# A minibinder interface with a bacterial AIG2-like domain

The target is a bacterial gamma-glutamylcyclotransferase AIG2-like domain-containing protein.

Target sequence: MKPLFVYGTLCPGRSNAHILEAIGGEWRPGYVTGTFYARGWGAAADFPGIVLDAHGPRVNGYLFLSDRLAAHWPMLDDFEEGYDRVPVEVTTDDGQQISAWIYQLQPRG

Starting binder sequence: SPESEELERRYAARLARLQAEFHALMRDKNATVAELERLKRELEEFLSELESDPDADEEMIRFVKVMIAMLDAAIHQKQNGGPAR

Computed backbone of the complex, before any changes:
């Protein structure tokens, strides 16, 4: 079971935290590396996003850990139009590397 | 109970229809606030029925709550034009 790494409005204390709270789970802070865009493109044009890059800057966020994620991936994928759910290695604040899912911006045309 | 099994089948059929509508609206960039609010009201009515039934499946209640939460985010974004994520 892989957690979900979030870095925008789904994060704890942010405007859409209630979505993951309704699923129910635990949070761990961490970071990934990539280019953060305040606005994406295509279906994500009005929303922030990341393009992963192992040599890019750190993007802080949170792992959301829940046994319930497996049942909710289809709804999350629908909500995240304009992004691809891909694997990523997350570095936690205590230095652990955790394999997770992340929603990154789909390639530009 | 046997009555619970029959009611669960009816609930499952209703949930499947509402999930299909949710999938369609989330993928429709032209979905209106009114369409999103209509689906949210249908889900709220279903949620109220599920929560009044002591035999209702807790995981089904959770699915309905998550869809409502996502619809709230979508409605807010369309009304305010800002990022919802």
């Amino acid at each position: 079971m892989k957690p979900l790494f979030v870095y925008g409005t789904l994060c704890p204390g942010r405007s859409n935290a209630h979505i993951l709270e309704a699923i129910g789970g635990e949070w761990r802070p961490g970071y990934v590396t990539g280019t953060f865009y305040a606005r994406g493109w295509g279906a994500a044009a009005d929303f922030p996003g990341i393009v992963l890059d192992a040599h890019g800057p750190r993007v802080n966020g949170y792992l959301f850990l829940s046994d319930r994620l497996a049942a909710h991936w289809p709804m999350l994928d629908d909500f995240e139009e304009g992004y691809d759910r891909v694997p990523v290695e997350v570095t936690t604040d205590d230095g652990q590397q955790i394999s997770a899912w992340i929603y990154q911006l789909q390639p530009r045309g | 109970s046997p009555e619970s099994e029959e009611l669960e089948r009816r609930y499952a059929a209703r949930l499947a229809r509402l999930q299909a509508e949710f999938h369609a609206l989330m993928r429709d960039k032209n979905a209106t606030v009114a369409e999103l609010e209509r689906l949210k009201r249908e889900l709220e009515e279903f949620l109220s029925e599920l929560e009044s039934d002591p035999d209702a499946d807790e995981e089904m209640i959770r699915f309905v709550k998550v869809m409502i939460a996502m619809l709230d985010a979508a409605i807010h974004q369309k009304q305010n034009g800002g990022p919802a994520r």

All structures and changes in binding described here are computed predictions, not measurements.

## The helical face against target His72 and Met75

The first candidate carries Phe22Leu+Phe63Gln+Val66Leu. Binder Phe22, in helix 1, rests on target Met75. In helix 3, Phe63 covers target Ala71, His72 and Met75, and Val66 sits among target Ala22, Ile23, His72 and Met75. When it comes to these replacements, predicted binding gets much worse, and the starting design remains the incumbent. Leu22 only grazes Met75, Gln63 hydrogen-bonds to His72 but leaves Ala71, and Leu66 additionally reaches target Ile19. Binder Met26 and Arg62 also lose contacts. Removing aromatic cover from Met75 may be costly, although no replacement can be blamed individually.

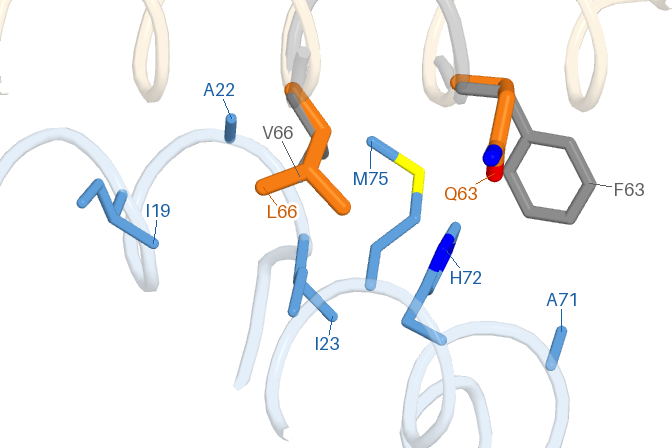
Val66Leu and Phe63Gln are shown near target Ile19, Ala22, Ile23, Ala71, His72 and Met75, with old side chains in gray, new ones in orange and target residues in blue. Dashes in these pictures mark polar contacts in a single prediction; a bond that most other predictions lack is treated as absent in the text.

Phe63Trp enlarges the binder ring that lies over target Ala71, His72 and Met75. Following this replacement, the modelled complex shows severely impaired binding. Tryptophan touches the same residues, while binder Lys29 gains a salt bridge to target Glu81 and binder Met26 leaves target Asp78. The local contacts do not explain the penalty, though the bulkier ring may disturb how the helices sit.

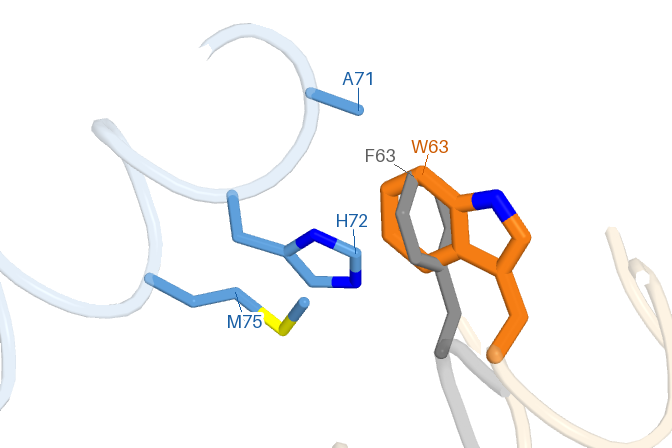
Phe63Trp is shown against target Ala71, His72 and Met75.

Val66Met lengthens the binder side chain nestled among target Ala22, Ile23, His72 and Met75. Against the incumbent, this variant is predicted to bind far more weakly. Methionine reaches target Ile19 and Leu76 but gives up Ala22. Binder Ala69 loses its backbone hydrogen bond to target His18, and binder Met26 and Arg62 part from target Asp78 and His72, respectively. A longer residue probably props the helix out of position, which would also fit the earlier candidate containing Leu66.

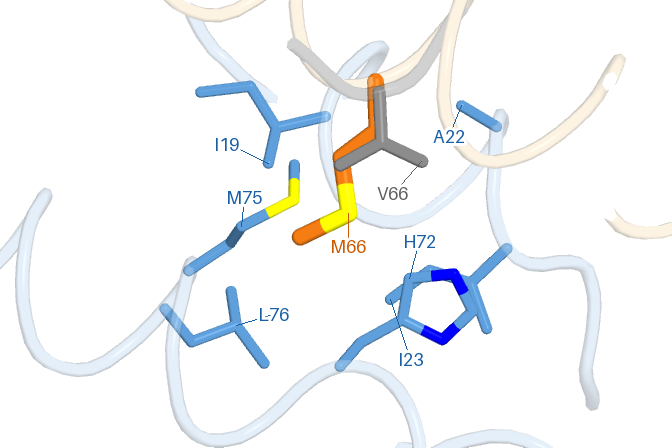
Val66Met is shown among target Ile19, Ala22, Ile23, His72, Met75 and Leu76.

## The rim and the C-terminal loop

His23Arg+Glu59Asn+Ala84His alters scattered peripheral positions. Binder His23 hydrogen-bonds to target Asp78, Glu59 brushes target Arg68, and the backbone of loop residue Ala84 hydrogen-bonds to target Thr9. With these replacements, predicted binding stays about where it was, and the incumbent is kept. Arg23 forms a salt bridge with Asp78, whereas Asn59 and His84 find no lasting partner. Either these contacts matter little or the gain offsets the losses.

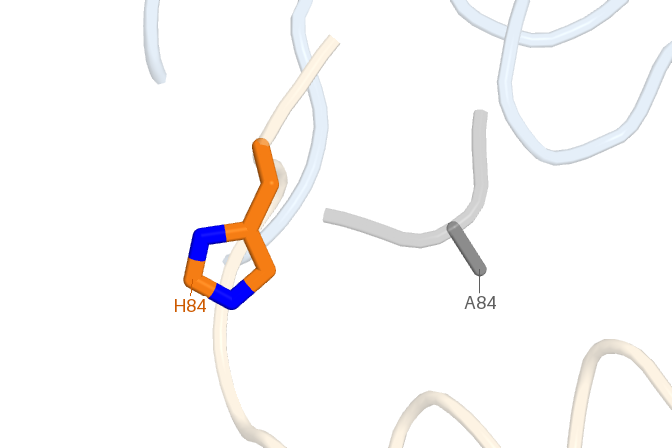
Ala84His is shown with the old binder laid onto the new pose and no target residue near enough to draw.

In Ala73Tyr+Gln77Ile+Ala84Gly, the replaced binder residues are Ala73, which lies on target Phe79, Gln77, which lies on target Phe47, and Ala84, bonded to target Thr9. Following these replacements, the complex shows greatly impaired binding in the model. Tyr73 spreads across target Asn16, Phe47 and Phe79, Ile77 keeps Phe47, and Gly84 loses the hydrogen bond. Binder Met26 gains target Phe79, but binder Ala69 separates from target His18 and binder Val66 from target Ile23. The tyrosine may lever helix 3 away, although its effect is not isolated.

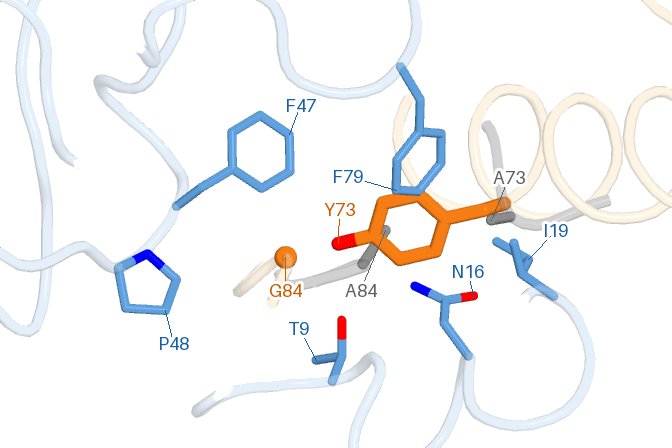
Ala73Tyr and Ala84Gly are shown with target Thr9, Asn16, Ile19, Phe47, Pro48 and Phe79.

Arg85Tyr changes the binder's terminal residue, which touches target Phe47, Glu80 and Tyr83 and hydrogen-bonds to the backbone of Phe79 and Glu81. The variant and the incumbent are predicted to bind about equally. Tyr85 moves to target Arg14 and Ser15, hydrogen-bonding to Arg14 through its backbone. Such easy relocation suggests a mobile tail.

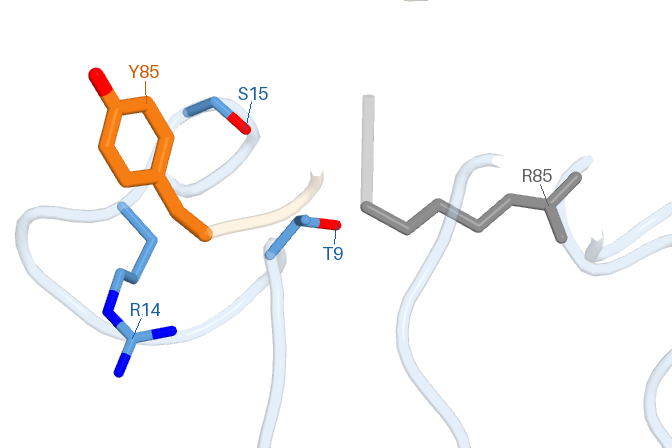
Arg85Tyr is shown near target Thr9, Arg14 and Ser15, with the old binder laid onto the new pose.

Arg85Gln puts a neutral amide in place of the same arginine, again starting from its contacts around target Phe47 and Phe79 to Tyr83. For this replacement, computed binding stays essentially level, so arginine is retained. Gln85 makes only a backbone hydrogen bond to target Ser15. The arginine's extensive contacts apparently contribute little net benefit.

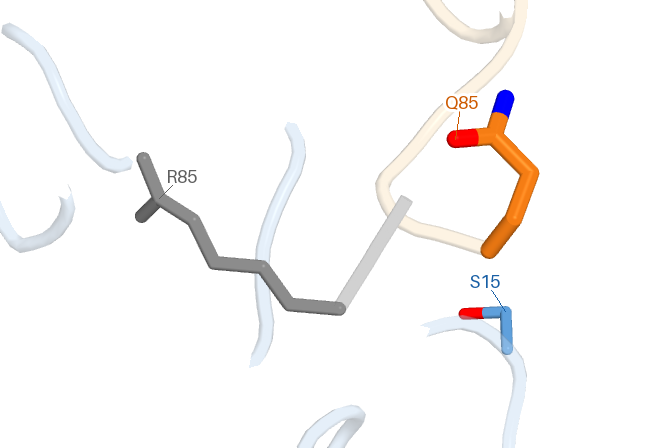
Arg85Gln is shown beside target Ser15, with the old binder laid onto the new pose.

## The surface around target Phe79 and its flanks

Met70Asn places a polar residue in binder helix 3, where methionine contacts target Ile19, Met75, Leu76 and Phe79. Following this replacement, predicted binding is severely impaired. The complex cannot be modelled reliably, so no new contacts can be assigned. Burying an amide among nonpolar side chains, without hydrogen-bonding partners, is the likely difficulty.

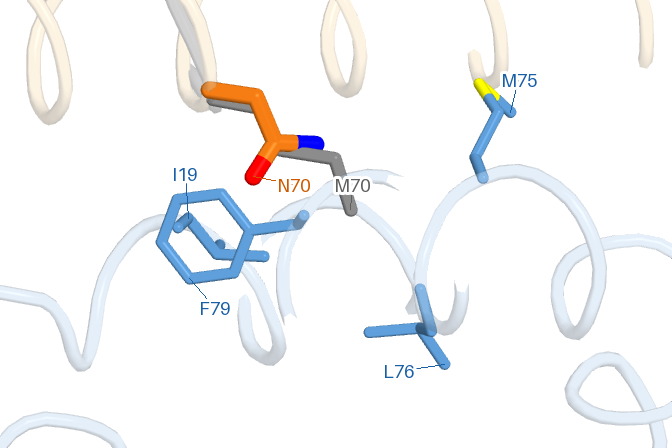
Met70Asn is shown with target Ile19, Met75, Leu76 and Phe79, with the variant laid onto the earlier design's pose.

Met70Ile presents a branched hydrocarbon to that same patch of target Ile19, Met75, Leu76 and Phe79. Compared with the incumbent, the variant is predicted to bind more tightly, and it takes over that role. Ile70 keeps Ile19, Met75 and Phe79 while no longer reaching Leu76. It plausibly fills the space with less flexibility to surrender on binding, so fit seems to matter more than reach.

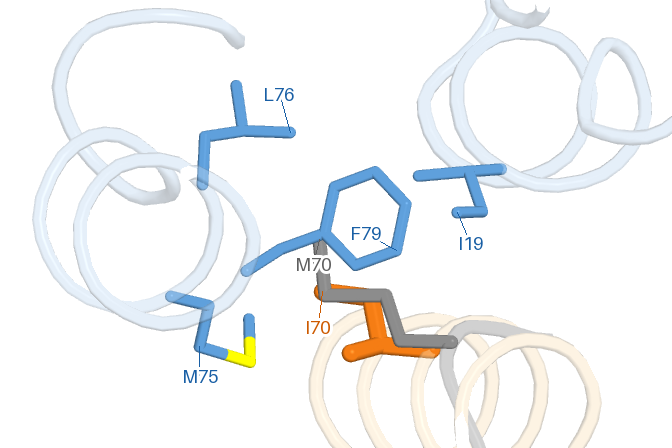
Met70Ile is shown against target Ile19, Met75, Leu76 and Phe79.

Met26Lys introduces a positive charge in binder helix 1, where methionine leans on target Asp78. Here predicted binding gets much worse. Lys26 only skims Asp78 and Phe79, forming no salt bridge, and binder Ala73 loses its contact with Phe79. The lysine may be partly shielded from water without a compensating partner; a nearby acid does not guarantee an ion pair.

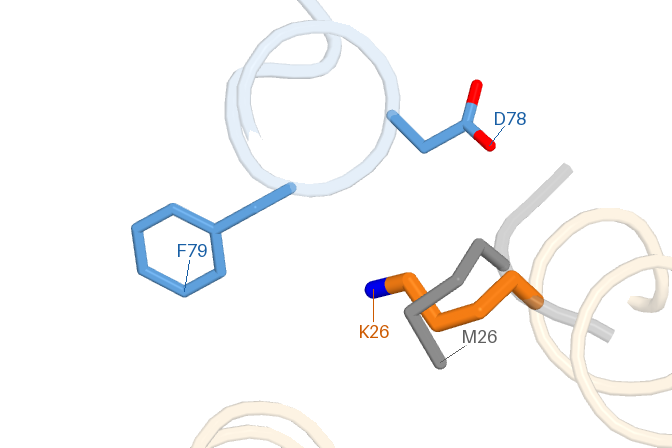
Met26Lys is shown near target Asp78 and Phe79.

The next candidate is Met26Ser+Arg62Val+Ala73Ser. Binder Met26 touches target Asp78, Ala73 touches target Phe79, and Arg62, in helix 3, lies against target Ile23 and the like-charged Arg68. Following these replacements, the complex shows improved predicted binding and becomes the incumbent. Ser26 makes only glancing contact with target Asp78 and Glu81, Val62 rests on Arg68, and Ser73 hydrogen-bonds to target Asn16. Relief of charge repulsion and the new hydrogen bond are both plausible contributors, but this comparison cannot separate them.

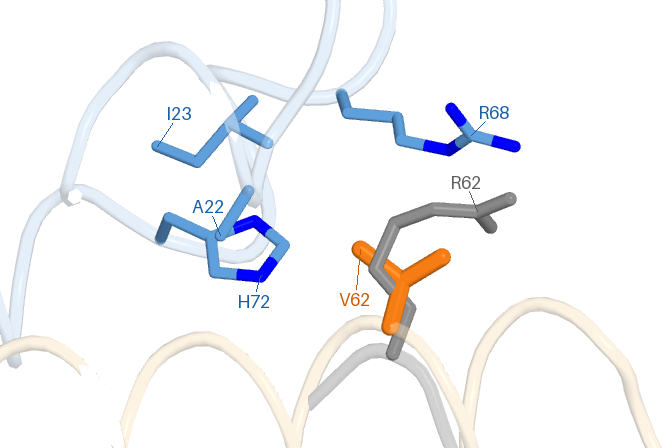
Arg62Val is shown with target Ala22, Ile23, Arg68 and His72.

## The chain ends and the length of helix 3

Ser73Asn+Pro83Lys+Arg85Leu changes helix 3 and the tail together. In the incumbent, binder Ser73 bonds to target Asn16 and Pro83 touches target Thr9, while Arg85 now lies on target Tyr7, Pro48 and Tyr83 and pairs with Glu80. The variant is predicted to bind much more weakly than the incumbent. Asn73 keeps the Asn16 bond and adds target Phe79, Lys83 has no stable contact, and Leu85 shifts to target Ser15. Since position 85 has tolerated other residues, crowding at 73 or loss of the rigid proline seems the likelier cause.

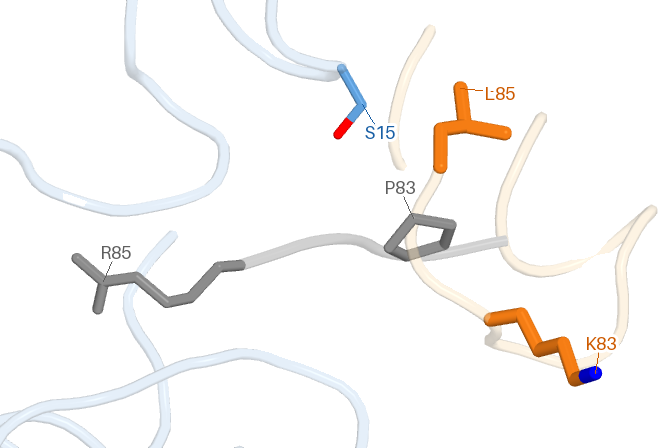
Arg85Leu and Pro83Lys are shown with target Ser15, with the old binder laid onto the new pose.

Pro2Ser alters the start of binder helix 1, where proline has no persistent contact with the target. With this replacement, predicted binding stays much as it was, and it is not carried forward. Serine likewise finds no partner, as suits a position outside the interface.

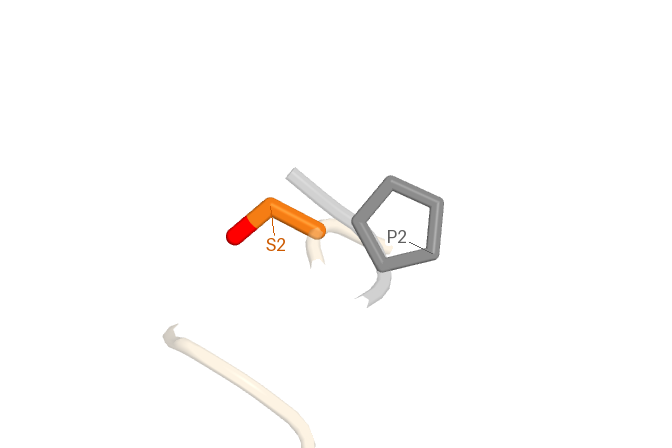
Pro2Ser is shown with the old binder laid onto the new pose and no target residue within drawing range.

Ile70Ala trims the binder side chain that meets target Ile19, Met75 and Phe79. Following this replacement, the modelled complex shows impaired binding. Alanine hardly reaches those residues, and binder Phe63 and Met67 both lose target Met75. Added contacts from binder His23 to target Asp78 and from binder Ser73 to target His18 do not compensate. Together with the asparagine result, this suggests that position 70 needs both nonpolar character and sufficient volume.

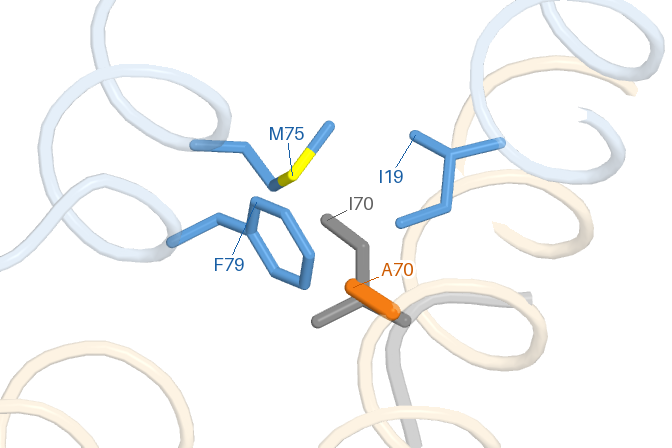
Ile70Ala is shown facing target Ile19, Met75 and Phe79.

Arg27Tyr+Ala69Met+Arg85Phe introduces large uncharged side chains. Binder Arg27, in helix 1, forms a salt bridge with target Asp78. Ala69 lies against target His18 and Ile19, with a backbone hydrogen bond to His18, and Arg85 pairs with target Glu80. Set against the incumbent, the variant is expected to bind far more weakly. Tyr27 hydrogen-bonds to Asp78 and touches target Glu81, Met69 exchanges Ile19 for target Ala22 and loses the backbone bond, and Phe85 makes only fleeting contacts. Binder Pro83 gains target Asp46. The lost salt bridge at 27 or the added bulk at 69 could each be responsible.

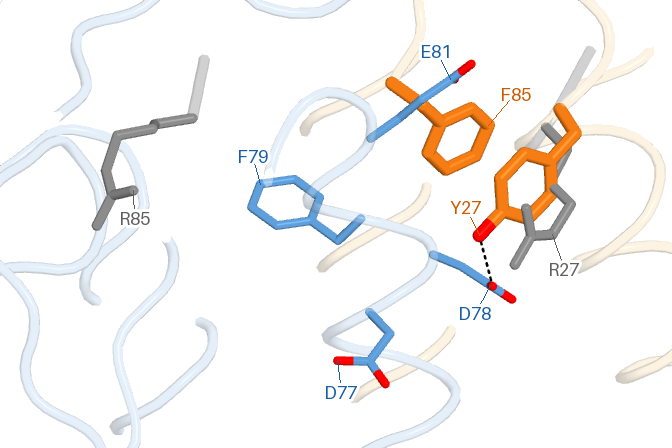
Arg85Phe and Arg27Tyr are shown with target Asp77, Asp78, Phe79 and Glu81, with the old binder laid onto the new pose.

Arg85Lys preserves the charge of the binder residue that pairs with target Glu80 and touches Tyr7, Pro48 and Tyr83. As for predicted binding, it stays about the same, and the incumbent stands. Lys85 relocates to hydrogen-bond with target Gly13 and Arg14, again suggesting that the tail has several comparable resting places.

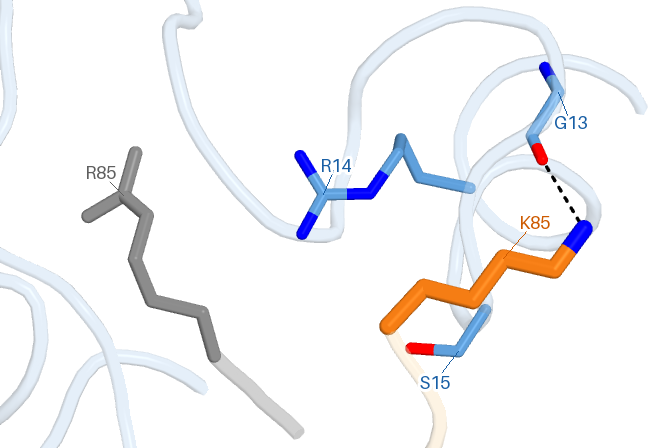
Arg85Lys is shown near target Gly13, Arg14 and Ser15, with the old binder laid onto the new pose.

Val62Arg restores the original binder residue where valine rests on target Arg68. Following this reversion, the complex shows impaired predicted binding, so valine stays. Arg62 adds contacts with target Ile23 and His72, but brings its charge close to Arg68, and the salt bridge from binder Glu59 to Arg68 disappears. Repulsion probably outweighs the extra packing. This single replacement supports a contribution from Val62 to the earlier combined gain.

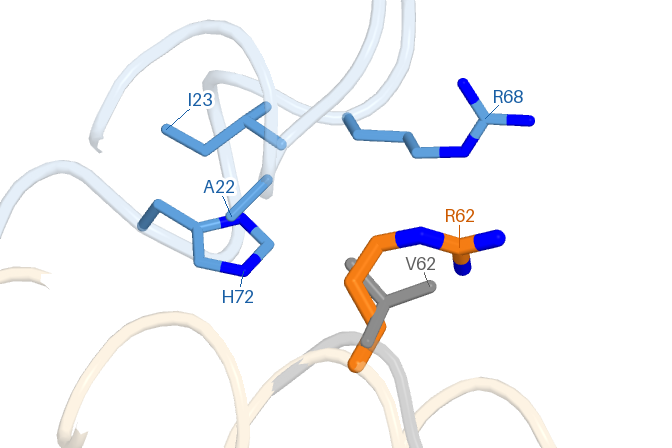
Val62Arg is shown with target Ala22, Ile23, Arg68 and His72.

## What the target asks of a binder

The best design carries Met26Ser+Arg62Val+Met70Ile+Ala73Ser. It has a confidently modelled interface and is predicted to bind better than the starting design.

Final binder sequence: SPESEELERRYAARLARLQAEFHALSRDKNATVAELERLKRELEEFLSELESDPDADEEMIVFVKVMIAILDSAIHQKQNGGPAR

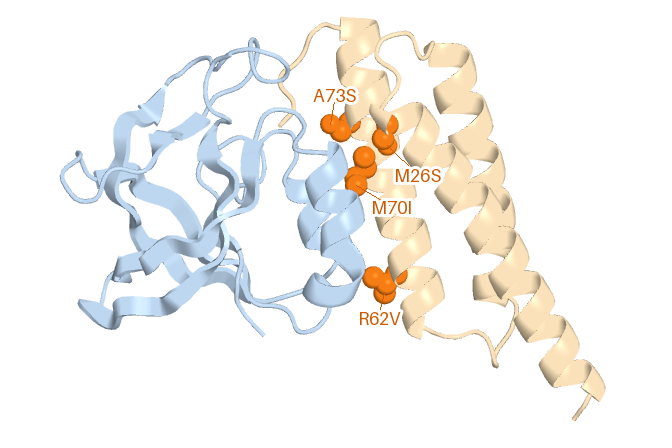
The whole final complex is shown with the target in pale blue, the binder in pale orange and the side chains that differ from the start as orange spheres.

The predictions favor a closely fitted nonpolar face on binder helix 3, laid across target Ile19, Ile23, His72, Met75 and Phe79. Phenylalanine suits binder position 63, compact valine suits 66, and isoleucine is the best residue tried at 70. Binder Phe22 and Met67 complete the cover of target Met75. Larger residues at 63 or 66, and a polar or very small one at 70, are to be avoided.

Around this core, the models favor an uncharged residue at binder position 62, leaving target Arg68 to pair with binder Glu59, and they disfavor lysine at 26, where serine is accommodated. Small residues appear preferable at binder positions 69 and 73, beside target His18 and Asn16, and the best design keeps binder His23 and Arg27 as partners for target Asp78, although the evidence for these positions comes only from combined replacements. Binder positions 2 and 85 tolerate the single changes tried and offer no predicted gain. Overall, the predictions reward side chains that fit without displacing their neighbors over those that merely reach more of the target.